# Minibinder variants against NADPH-dependent 7-cyano-7-deazaguanine reductase

The target is NADPH-dependent 7-cyano-7-deazaguanine reductase from Planctomycetota.

Target sequence: MEKSKLSDSNHFRELLEVFENPSPTRNFTIQHHCPEFTSVCPKTGQPDYGTIIFTYVPDELCVELKSLKMYLQRFRNEGIFYEAVTNRIMDDFLAVVKPRQATVESRWTPRGGLNSNIIVQYPDVPLG

Starting binder sequence: MSELERFLEEEGAEEVSRKYDPDEEETRSVYRLPNAPESFVLFILANEDGTYAIIRFNSPDDLLDYLEGHREKYREDLEAFRRFLRRMEAEEQ

This is the structural model for those sequences.
Amino acid sequence: MEKSKLSDSNHFRELLEVFENPSPTRNFTIQHHCPEFTSVCPKTGQPDYGTIIFTYVPDELCVELKSLKMYLQRFRNEGIFYEAVTNRIMDDFLAVVKPRQATVESRWTPRGGLNSNIIVQYPDVPLG
Amino acid sequence: MSELERFLEEEGAEEVSRKYDPDEEETRSVYRLPNAPESFVLFILANEDGTYAIIRFNSPDDLLDYLEGHREKYREDLEAFRRFLRRMEAEEQ
């Protein structure tokens, strides 16, 4: 049976606030480093810790930083794999901020000596 | 050394201004990147919880435009950056 609370996660994006880009005729790059990200490992039920890094070139809108922190904190009890949460964050960011281009990277605290970094790009990486 | 401090050191960034905004609980700073092939300028907003934003502009004029667009919040940052630019112009004479 499908668990509907994960399928209802589109409402997390409602926490994101935006403001008008003051310089929409220029391309400049904004990077947000958001440490202390936490979600729950679906296999073990234990917390996973990481850093989320947003890099984007704004179009009409910029994300408001305090709302971004509140949005990320919403995931603290979410049972979700690294790959899924990183893609979900990109989907929510794109839907609200609508940047000209963006990258979302997640960097996770090592487990057993292994590091995991997930990188999602918009526009998508060309398959060549 | 924090990740931000390491980044700035590795880029050879030179601090232009720094200001703490107690109302927003953030430190705002401007750096220039003298070793980059272009005239990049950084505007950095850092919070005490370790969260920070780096905004990279391709030229000083782009940073001026951004600060002007937020003049109510960034008035002192704008004034400091304008003073810096006037000083650099005078040194070129």

All structures, and all judgments of whether a change strengthens, weakens or maintains binding, are computed rather than measured.

## The pairing strand and its flanks

Round 1 introduces p.Tyr52Trp and p.Ala53Gly into strand 4 of the starting binder, the initial template, and is predicted to impair binding. In the template, Tyr52 pairs its backbone with target His33, also packing and hydrogen bonding against that residue, while Ala53 rests on target His32. The variant cannot be placed reliably, so its contacts are unknown, although glycine generally destabilizes strands.

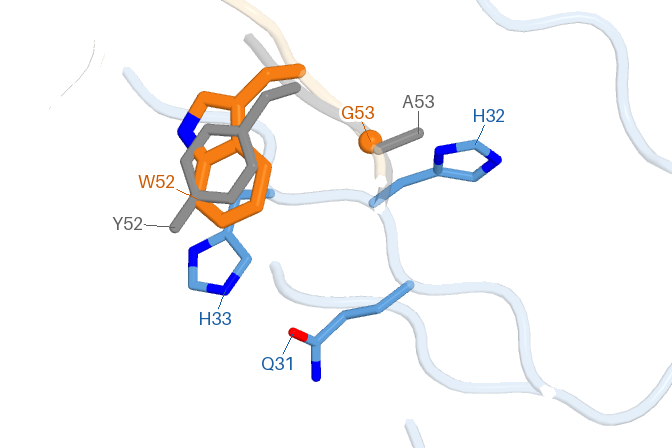
Close-up of p.Tyr52Trp and p.Ala53Gly, with old side chains in gray, new ones in orange, and target Gln31, His32 and His33 in blue. In every panel, a dashed line is a polar contact in that particular model; the description keeps to bonds found in a majority of the models.

Round 2 combines p.Phe57Tyr in strand 4 with p.Asp65Leu in helix 2, and binding is predicted to be strongly impaired. Binder Phe57 lies against target Phe28, and binder Asp65 forms a salt bridge with target Arg26. No dependable pose emerges, but leucine cannot pair with a charge, which may contribute.

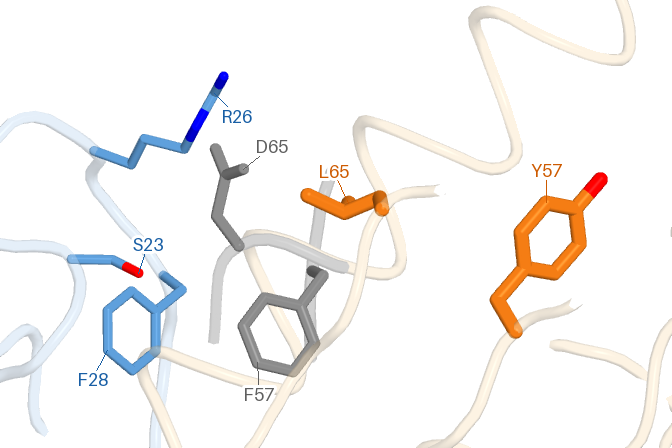
The p.Phe57Tyr and p.Asp65Leu variant is laid onto the template's pose beside target Ser23, Arg26 and Phe28.

In round 3, p.Asn47His in strand 3 is predicted to improve binding greatly. The asparagine only grazes target Leu65 and Lys69, whereas histidine packs against target Leu65 and Lys66 and hydrogen bonds to Lys69. Binder Glu24 also gains a backbone hydrogen bond with target Lys66. The larger polar ring appears to bridge a gap to the target helix. This variant becomes the template.

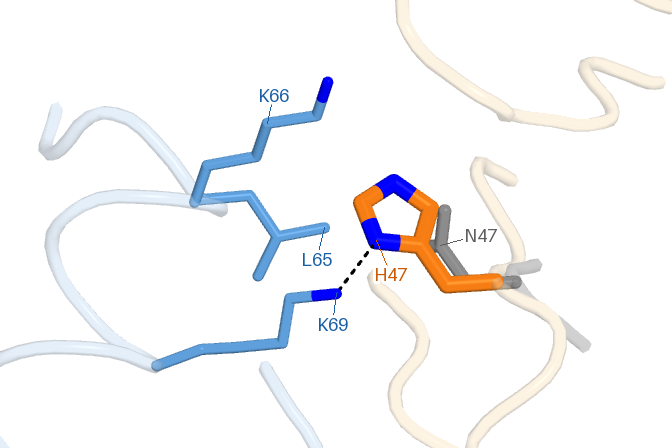
The p.Asn47His change is shown with target Leu65, Lys66 and Lys69.

Round 4 brings p.Ala53Ser in strand 4 and p.His70Ile in helix 2, which together are predicted to improve binding substantially. Serine turns a packing contact with target His32 into a hydrogen bond. Isoleucine keeps the old histidine's contact with target Pro22, though not with Phe19. Binder Asn58 gains a hydrogen bond to the backbone of target Asn27, while binder Glu24 loses its backbone bond and binder Thr51 leaves target Cys34. Either the hydroxyl or the nonpolar partner for proline could be responsible, and both changes enter the template.

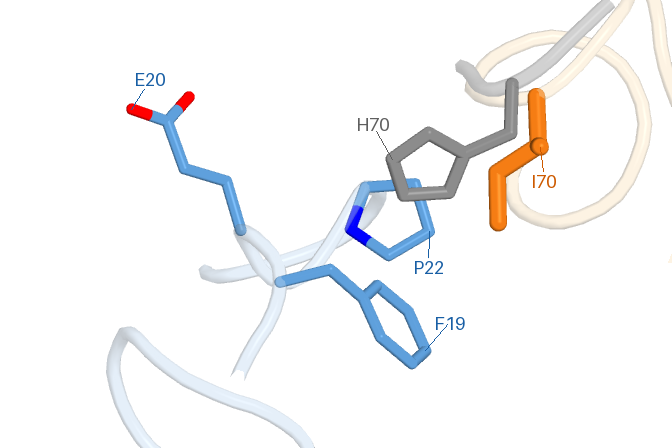
The p.His70Ile change appears beside target Phe19, Glu20 and Pro22.

For round 5, p.Glu24Asp in a loop and p.Tyr52Ser are predicted to impair binding. The shorter aspartate scarcely reaches target Lys66, with which glutamate forms a salt bridge. Serine retains only the backbone pairing with target His33, and binder His47 loses its hydrogen bond to target Lys69. Reduced reach at either site is a plausible cause.

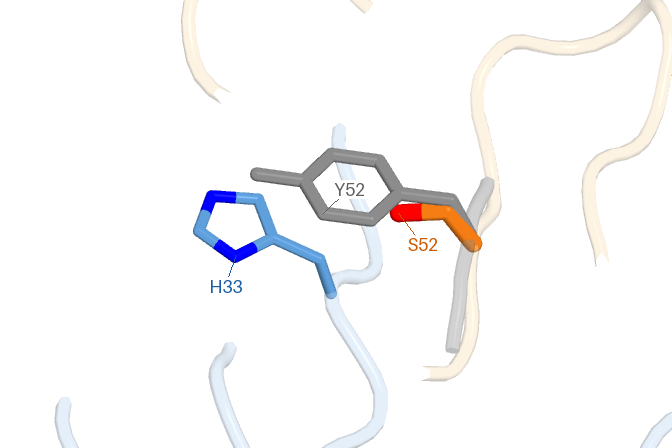
Close-up of p.Tyr52Ser with target His33.

Round 6 pairs p.Tyr52Gln with p.Phe57Tyr, and the prediction is severely impaired binding. Glutamine preserves the backbone pairing with target His33 but none of the ring's contacts. Binder Tyr57 still meets target Phe28, although neighboring binder Asn58 no longer bonds to target Asn27. The added hydroxyl may be poorly tolerated, as in round 2, but neither round isolates it.

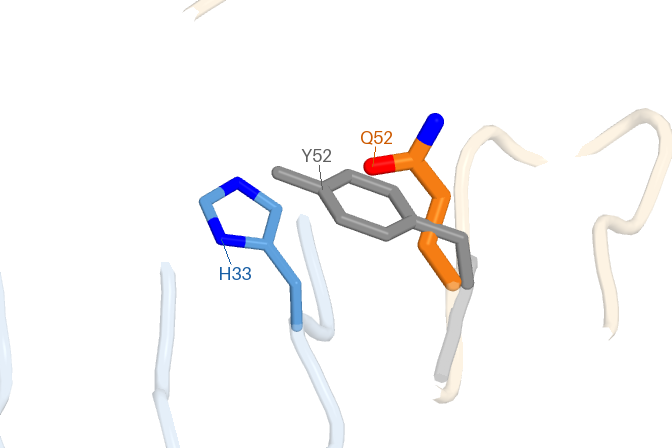
Target His33 is drawn beside p.Tyr52Gln.

In round 7, p.Arg71Gly in helix 2 is predicted to leave binding essentially unchanged. Neither residue holds a steady contact with the target, which probably explains the tolerance. Binder Ile70 picks up target Phe19 without evident benefit, and the template keeps Arg71.

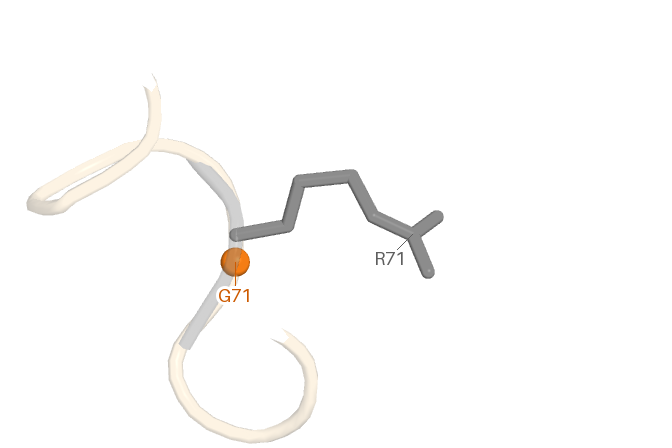
The p.Arg71Gly site is shown, with no target residue near enough to draw.

Round 8 tests p.His47Phe with p.Tyr52Trp and is predicted to impair binding markedly. Phenylalanine still leans on target Leu65 but cannot reproduce the hydrogen bond to target Lys69. Tryptophan keeps the packing and backbone pairing at target His33, yet lacks tyrosine's additional hydrogen bond. Aromatic bulk seems insufficient without suitably placed polar atoms.

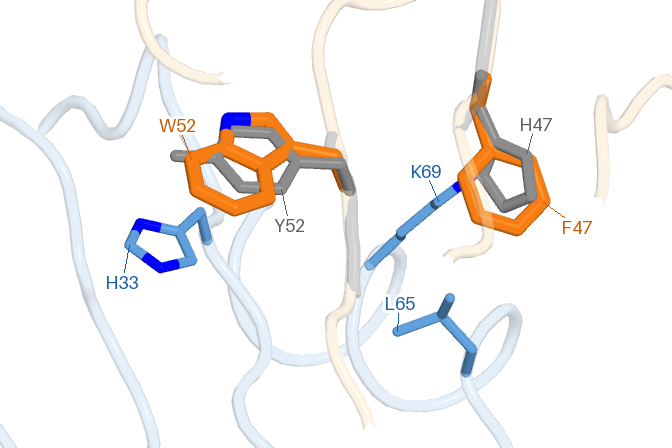
The p.His47Phe and p.Tyr52Trp changes appear with target His33, Leu65 and Lys69.

With p.Thr51Trp and p.Ser53Phe in strand 4, round 9 is predicted to impair binding greatly. The template's Thr51 sits against target Leu65 and Lys69, and its Ser53 bonds to target His32. The variant's placement is uncertain. Large rings on the same face of the strand may crowd the interface.

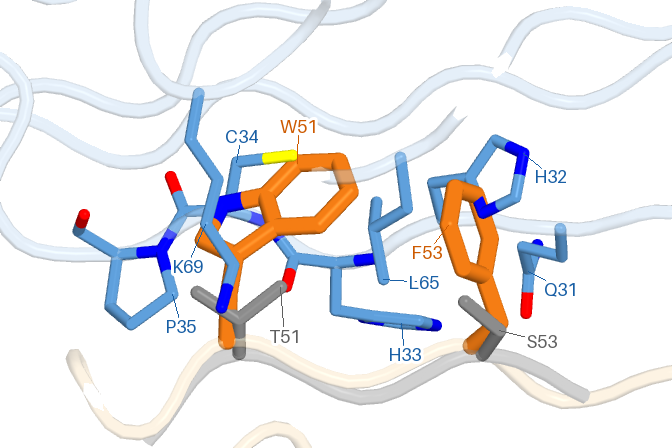
The p.Thr51Trp and p.Ser53Phe variant is overlaid on the template's pose near target His32, Cys34, Leu65 and Lys69.

In round 10, p.Ile54Thr in strand 4 is predicted to impair binding. Both residues pair through the backbone with target Gln31, so the local contact does not explain the result. Binder Asn58 loses its bond to target Asn27, perhaps reflecting a small shift along the strand.

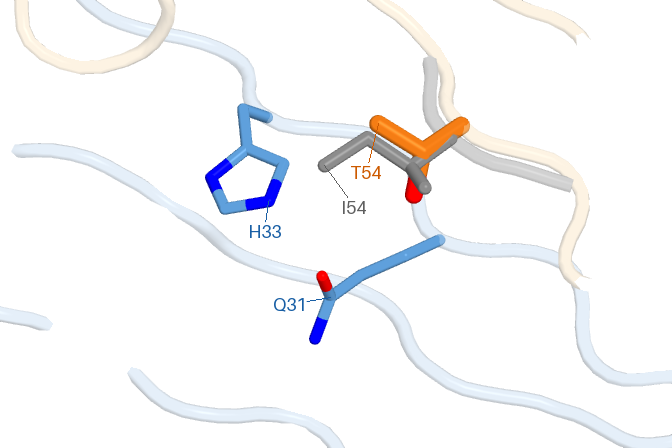
Close-up of p.Ile54Thr with target Gln31 and His33.

Round 11 joins p.Thr51Tyr to p.Tyr52Thr, and binding is predicted to be roughly preserved. Binder Tyr51 keeps target Lys69 and trades target Leu65 for Cys34 and Pro35. Binder Thr52 holds target His33 by the backbone alone, and binder His47 loses its bond to target Lys69. The new packing may offset these losses. Neither change is carried forward.

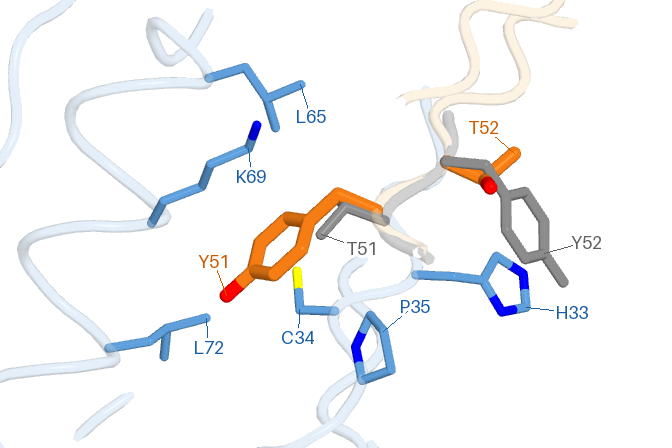
The p.Thr51Tyr and p.Tyr52Thr changes are shown among target His33, Cys34, Pro35, Leu65 and Lys69.

## The acidic loops and the start of strand 4

Round 12 makes the loop changes p.Glu24Gly and p.Asp49Thr, which are predicted to impair binding severely. In the template, Glu24 and Asp49 form salt bridges with target Lys66 and Lys69, respectively. The variant yields no reliable pose, plausibly because these lysines lose their acidic partners.

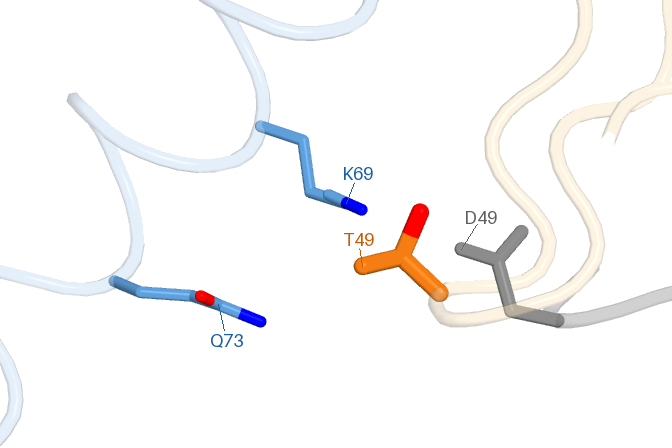
The p.Asp49Thr change appears beside target Lys69 and Gln73.

In round 13, p.Asp49Tyr and p.Asp65Gln give a large predicted impairment of binding. Tyrosine packs against target Lys69 and Gln73 and hydrogen bonds to the latter, while glutamine touches target Ser23, but the salt bridges to target Lys69 and Arg26 disappear. Binder His47 also lets go of target Leu65 and Lys69, as binder Phe57 does of target Phe28. Added packing by binder Thr51 and Ile70 apparently cannot compensate.

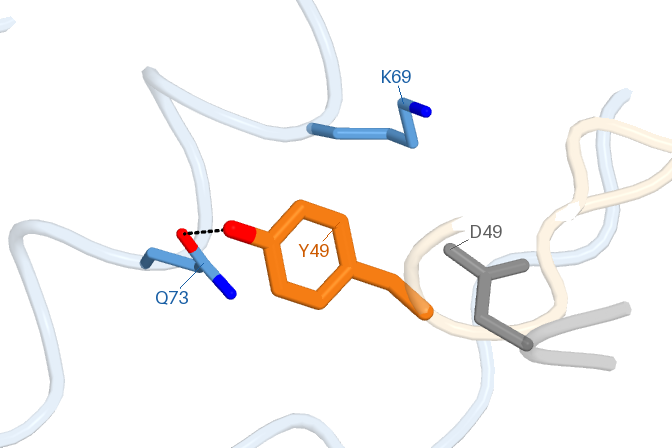
Close-up of p.Asp49Tyr with target Lys69 and Gln73.

Round 14 combines p.Asp49Tyr with p.Gly50Ile in strand 4 and is predicted to impair binding strongly. Tyrosine replaces the salt bridge with packing against target Lys66 and Lys69. Glycine skims target His33 and Pro35, and isoleucine merely skims Pro35 and Glu36. Binder His47 again disengages, and Glu3 in binder helix 1 loses its salt bridge to target Arg107, suggesting a disturbance beyond the loop.

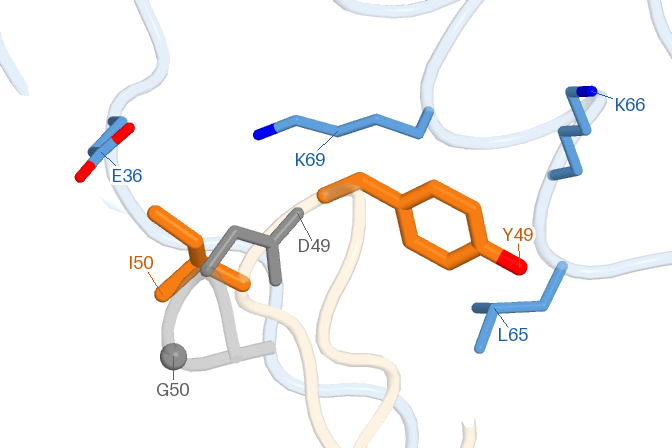
The template is laid onto the pose of the p.Asp49Tyr and p.Gly50Ile variant, with target Glu36, Leu65, Lys66 and Lys69.

For p.Gly50Trp and p.Tyr52His, in round 15, the prediction is greatly impaired binding. Despite its size, tryptophan only brushes target His33, Pro35 and Glu36. Histidine keeps the packing and backbone pairing at target His33 without tyrosine's additional hydrogen bond. Binder Glu3 and His47 lose the same contacts as in round 14, hinting that bulk at position 50 shifts the binder.

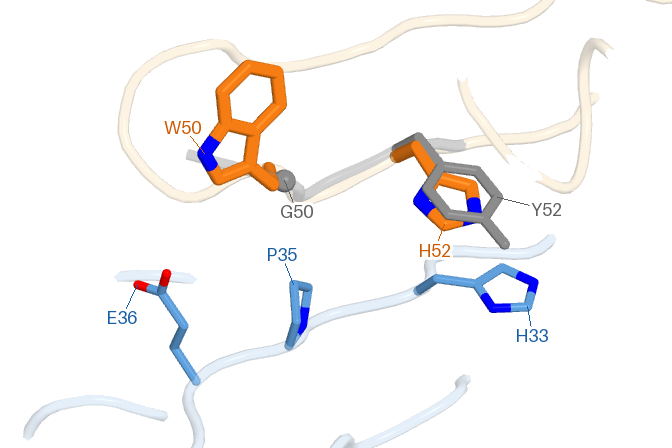
The p.Gly50Trp and p.Tyr52His changes appear with target His33, Pro35 and Glu36.

## Helix 2 and the adjoining strand

Round 16 introduces p.Ile55Gln in strand 4 and p.Ile70Tyr, and is predicted to impair binding substantially. Binder Ile55 contacts target Phe28 and Ile30, whereas glutamine retains only Ile30. Tyrosine keeps target Pro22, adding target Phe19 and a hydrogen bond to the backbone of target Glu20. A polar amide in a hydrophobic patch is a likely cost, although the effects are not separated.

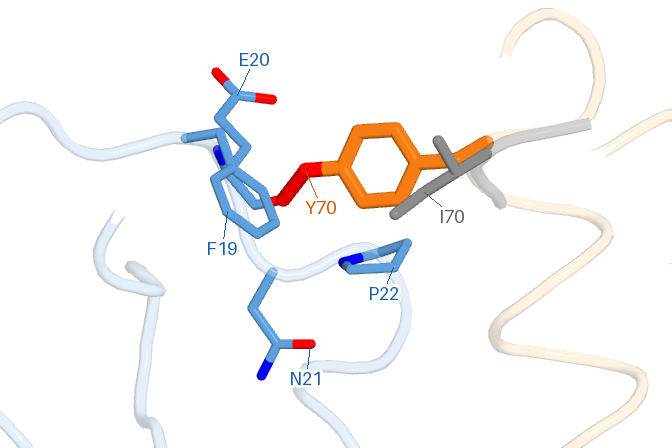
The p.Ile70Tyr change is shown with target Phe19, Glu20, Asn21 and Pro22.

In round 17, p.Phe40Gln in a loop and p.Ile70Met are predicted to improve binding. Methionine spans target Phe19 and Pro22, where isoleucine meets only the proline, so its longer, flexible chain may fit this nonpolar surface better. Binder position 40 has no stable target contact before or after, but an indirect contribution remains possible. Both changes pass into the template.

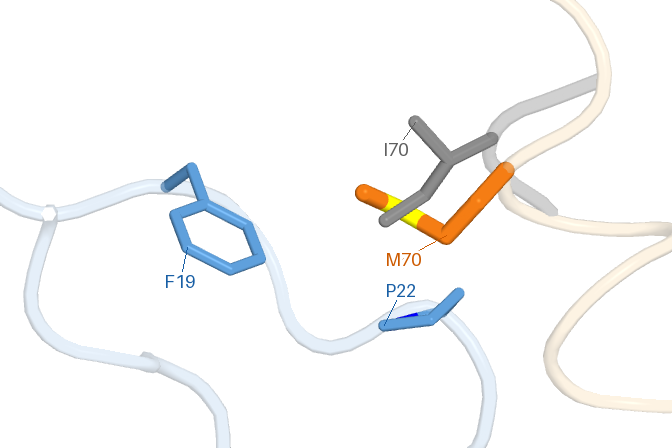
Close-up of p.Ile70Met with target Phe19 and Pro22.

Round 18 tests p.Tyr52His with p.Ser53Leu, and binding is predicted to be impaired. Histidine again lacks tyrosine's additional bond to target His33, and leucine exchanges the hydrogen bond to target His32 for packing against target Ile30 and His32. Binder Glu3 gains a bond to target His33, and binder Glu24 and His47 add contacts with target Lys66, but the lost hydrogen bonds may matter more.

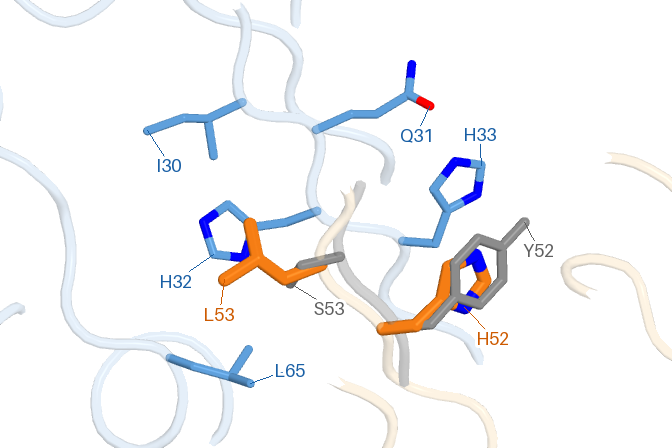
The p.Tyr52His and p.Ser53Leu changes appear among target Ile30, Gln31, His32, His33 and Leu65.

In round 19, p.Asp49Glu and the helix 2 change p.Tyr66Leu are predicted to impair binding markedly. Glutamate maintains the salt bridge to target Lys69, and leucine, like tyrosine, lies against target Pro22 and Phe28. The contacts therefore leave this result unexplained, and the template stands.

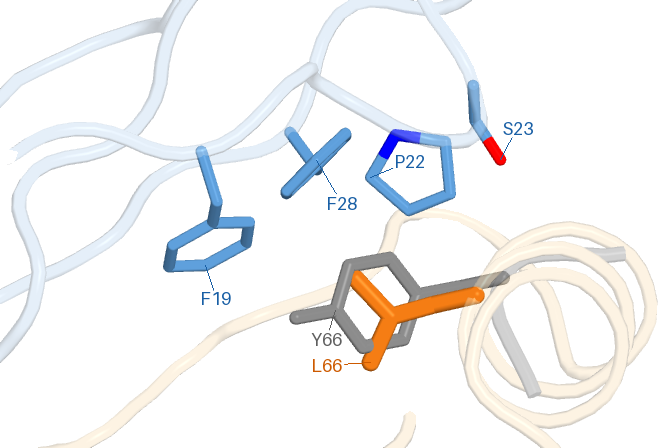
The p.Tyr66Leu change is shown with target Phe19, Pro22, Ser23 and Phe28.

## The assembled interface

The best design is the round 17 template, carrying p.Phe40Gln, p.Asn47His, p.Ala53Ser and p.His70Met relative to the start. Together these changes are predicted to improve binding greatly, and the interface is modelled with confidence.

Final binder sequence: MSELERFLEEEGAEEVSRKYDPDEEETRSVYRLPNAPESQVLFILAHEDGTYSIIRFNSPDDLLDYLEGMREKYREDLEAFRRFLRRMEAEEQ

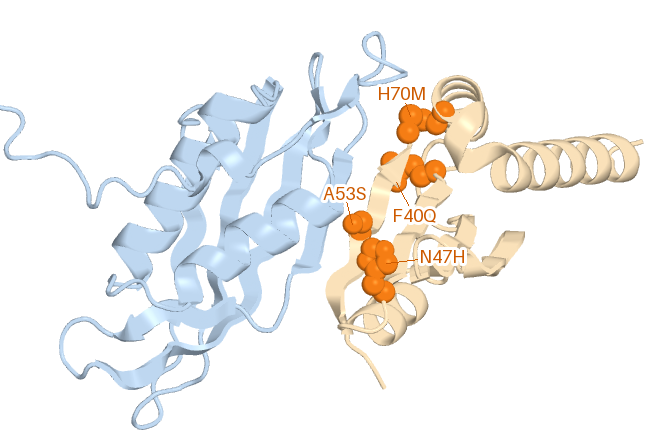
The whole final complex shows the target in pale blue and the binder in pale orange, with side chains that differ from the start as orange spheres.

The predictions favor a binder strand whose positions 52, 54 and 56 pair through the backbone with target His33, Gln31 and Thr29. Along it, the preferred design has tyrosine at 52 and serine at 53 to hydrogen bond with the target histidines, and isoleucine rather than threonine at 54. The clearest individual gain is histidine at 47, which combines packing against target Leu65 with a hydrogen bond to Lys69, alongside binder Thr51.

Nonpolar or aromatic side chains at binder positions 55, 57, 66 and 70 cover target Phe19, Pro22, Phe28 and Ile30. Acids complement the surrounding positive charge, with binder Glu3 meeting target Arg107, binder Asp49 meeting target Lys69, and binder Asp62 and Asp65 meeting target Arg26. Although the evidence comes from paired changes, the predictions disfavor replacing Asp49 or Asp65, adding bulk at 50 or 53, making 55 polar, and giving up the hydrogen bonds at 47 and 52 without compensating contacts.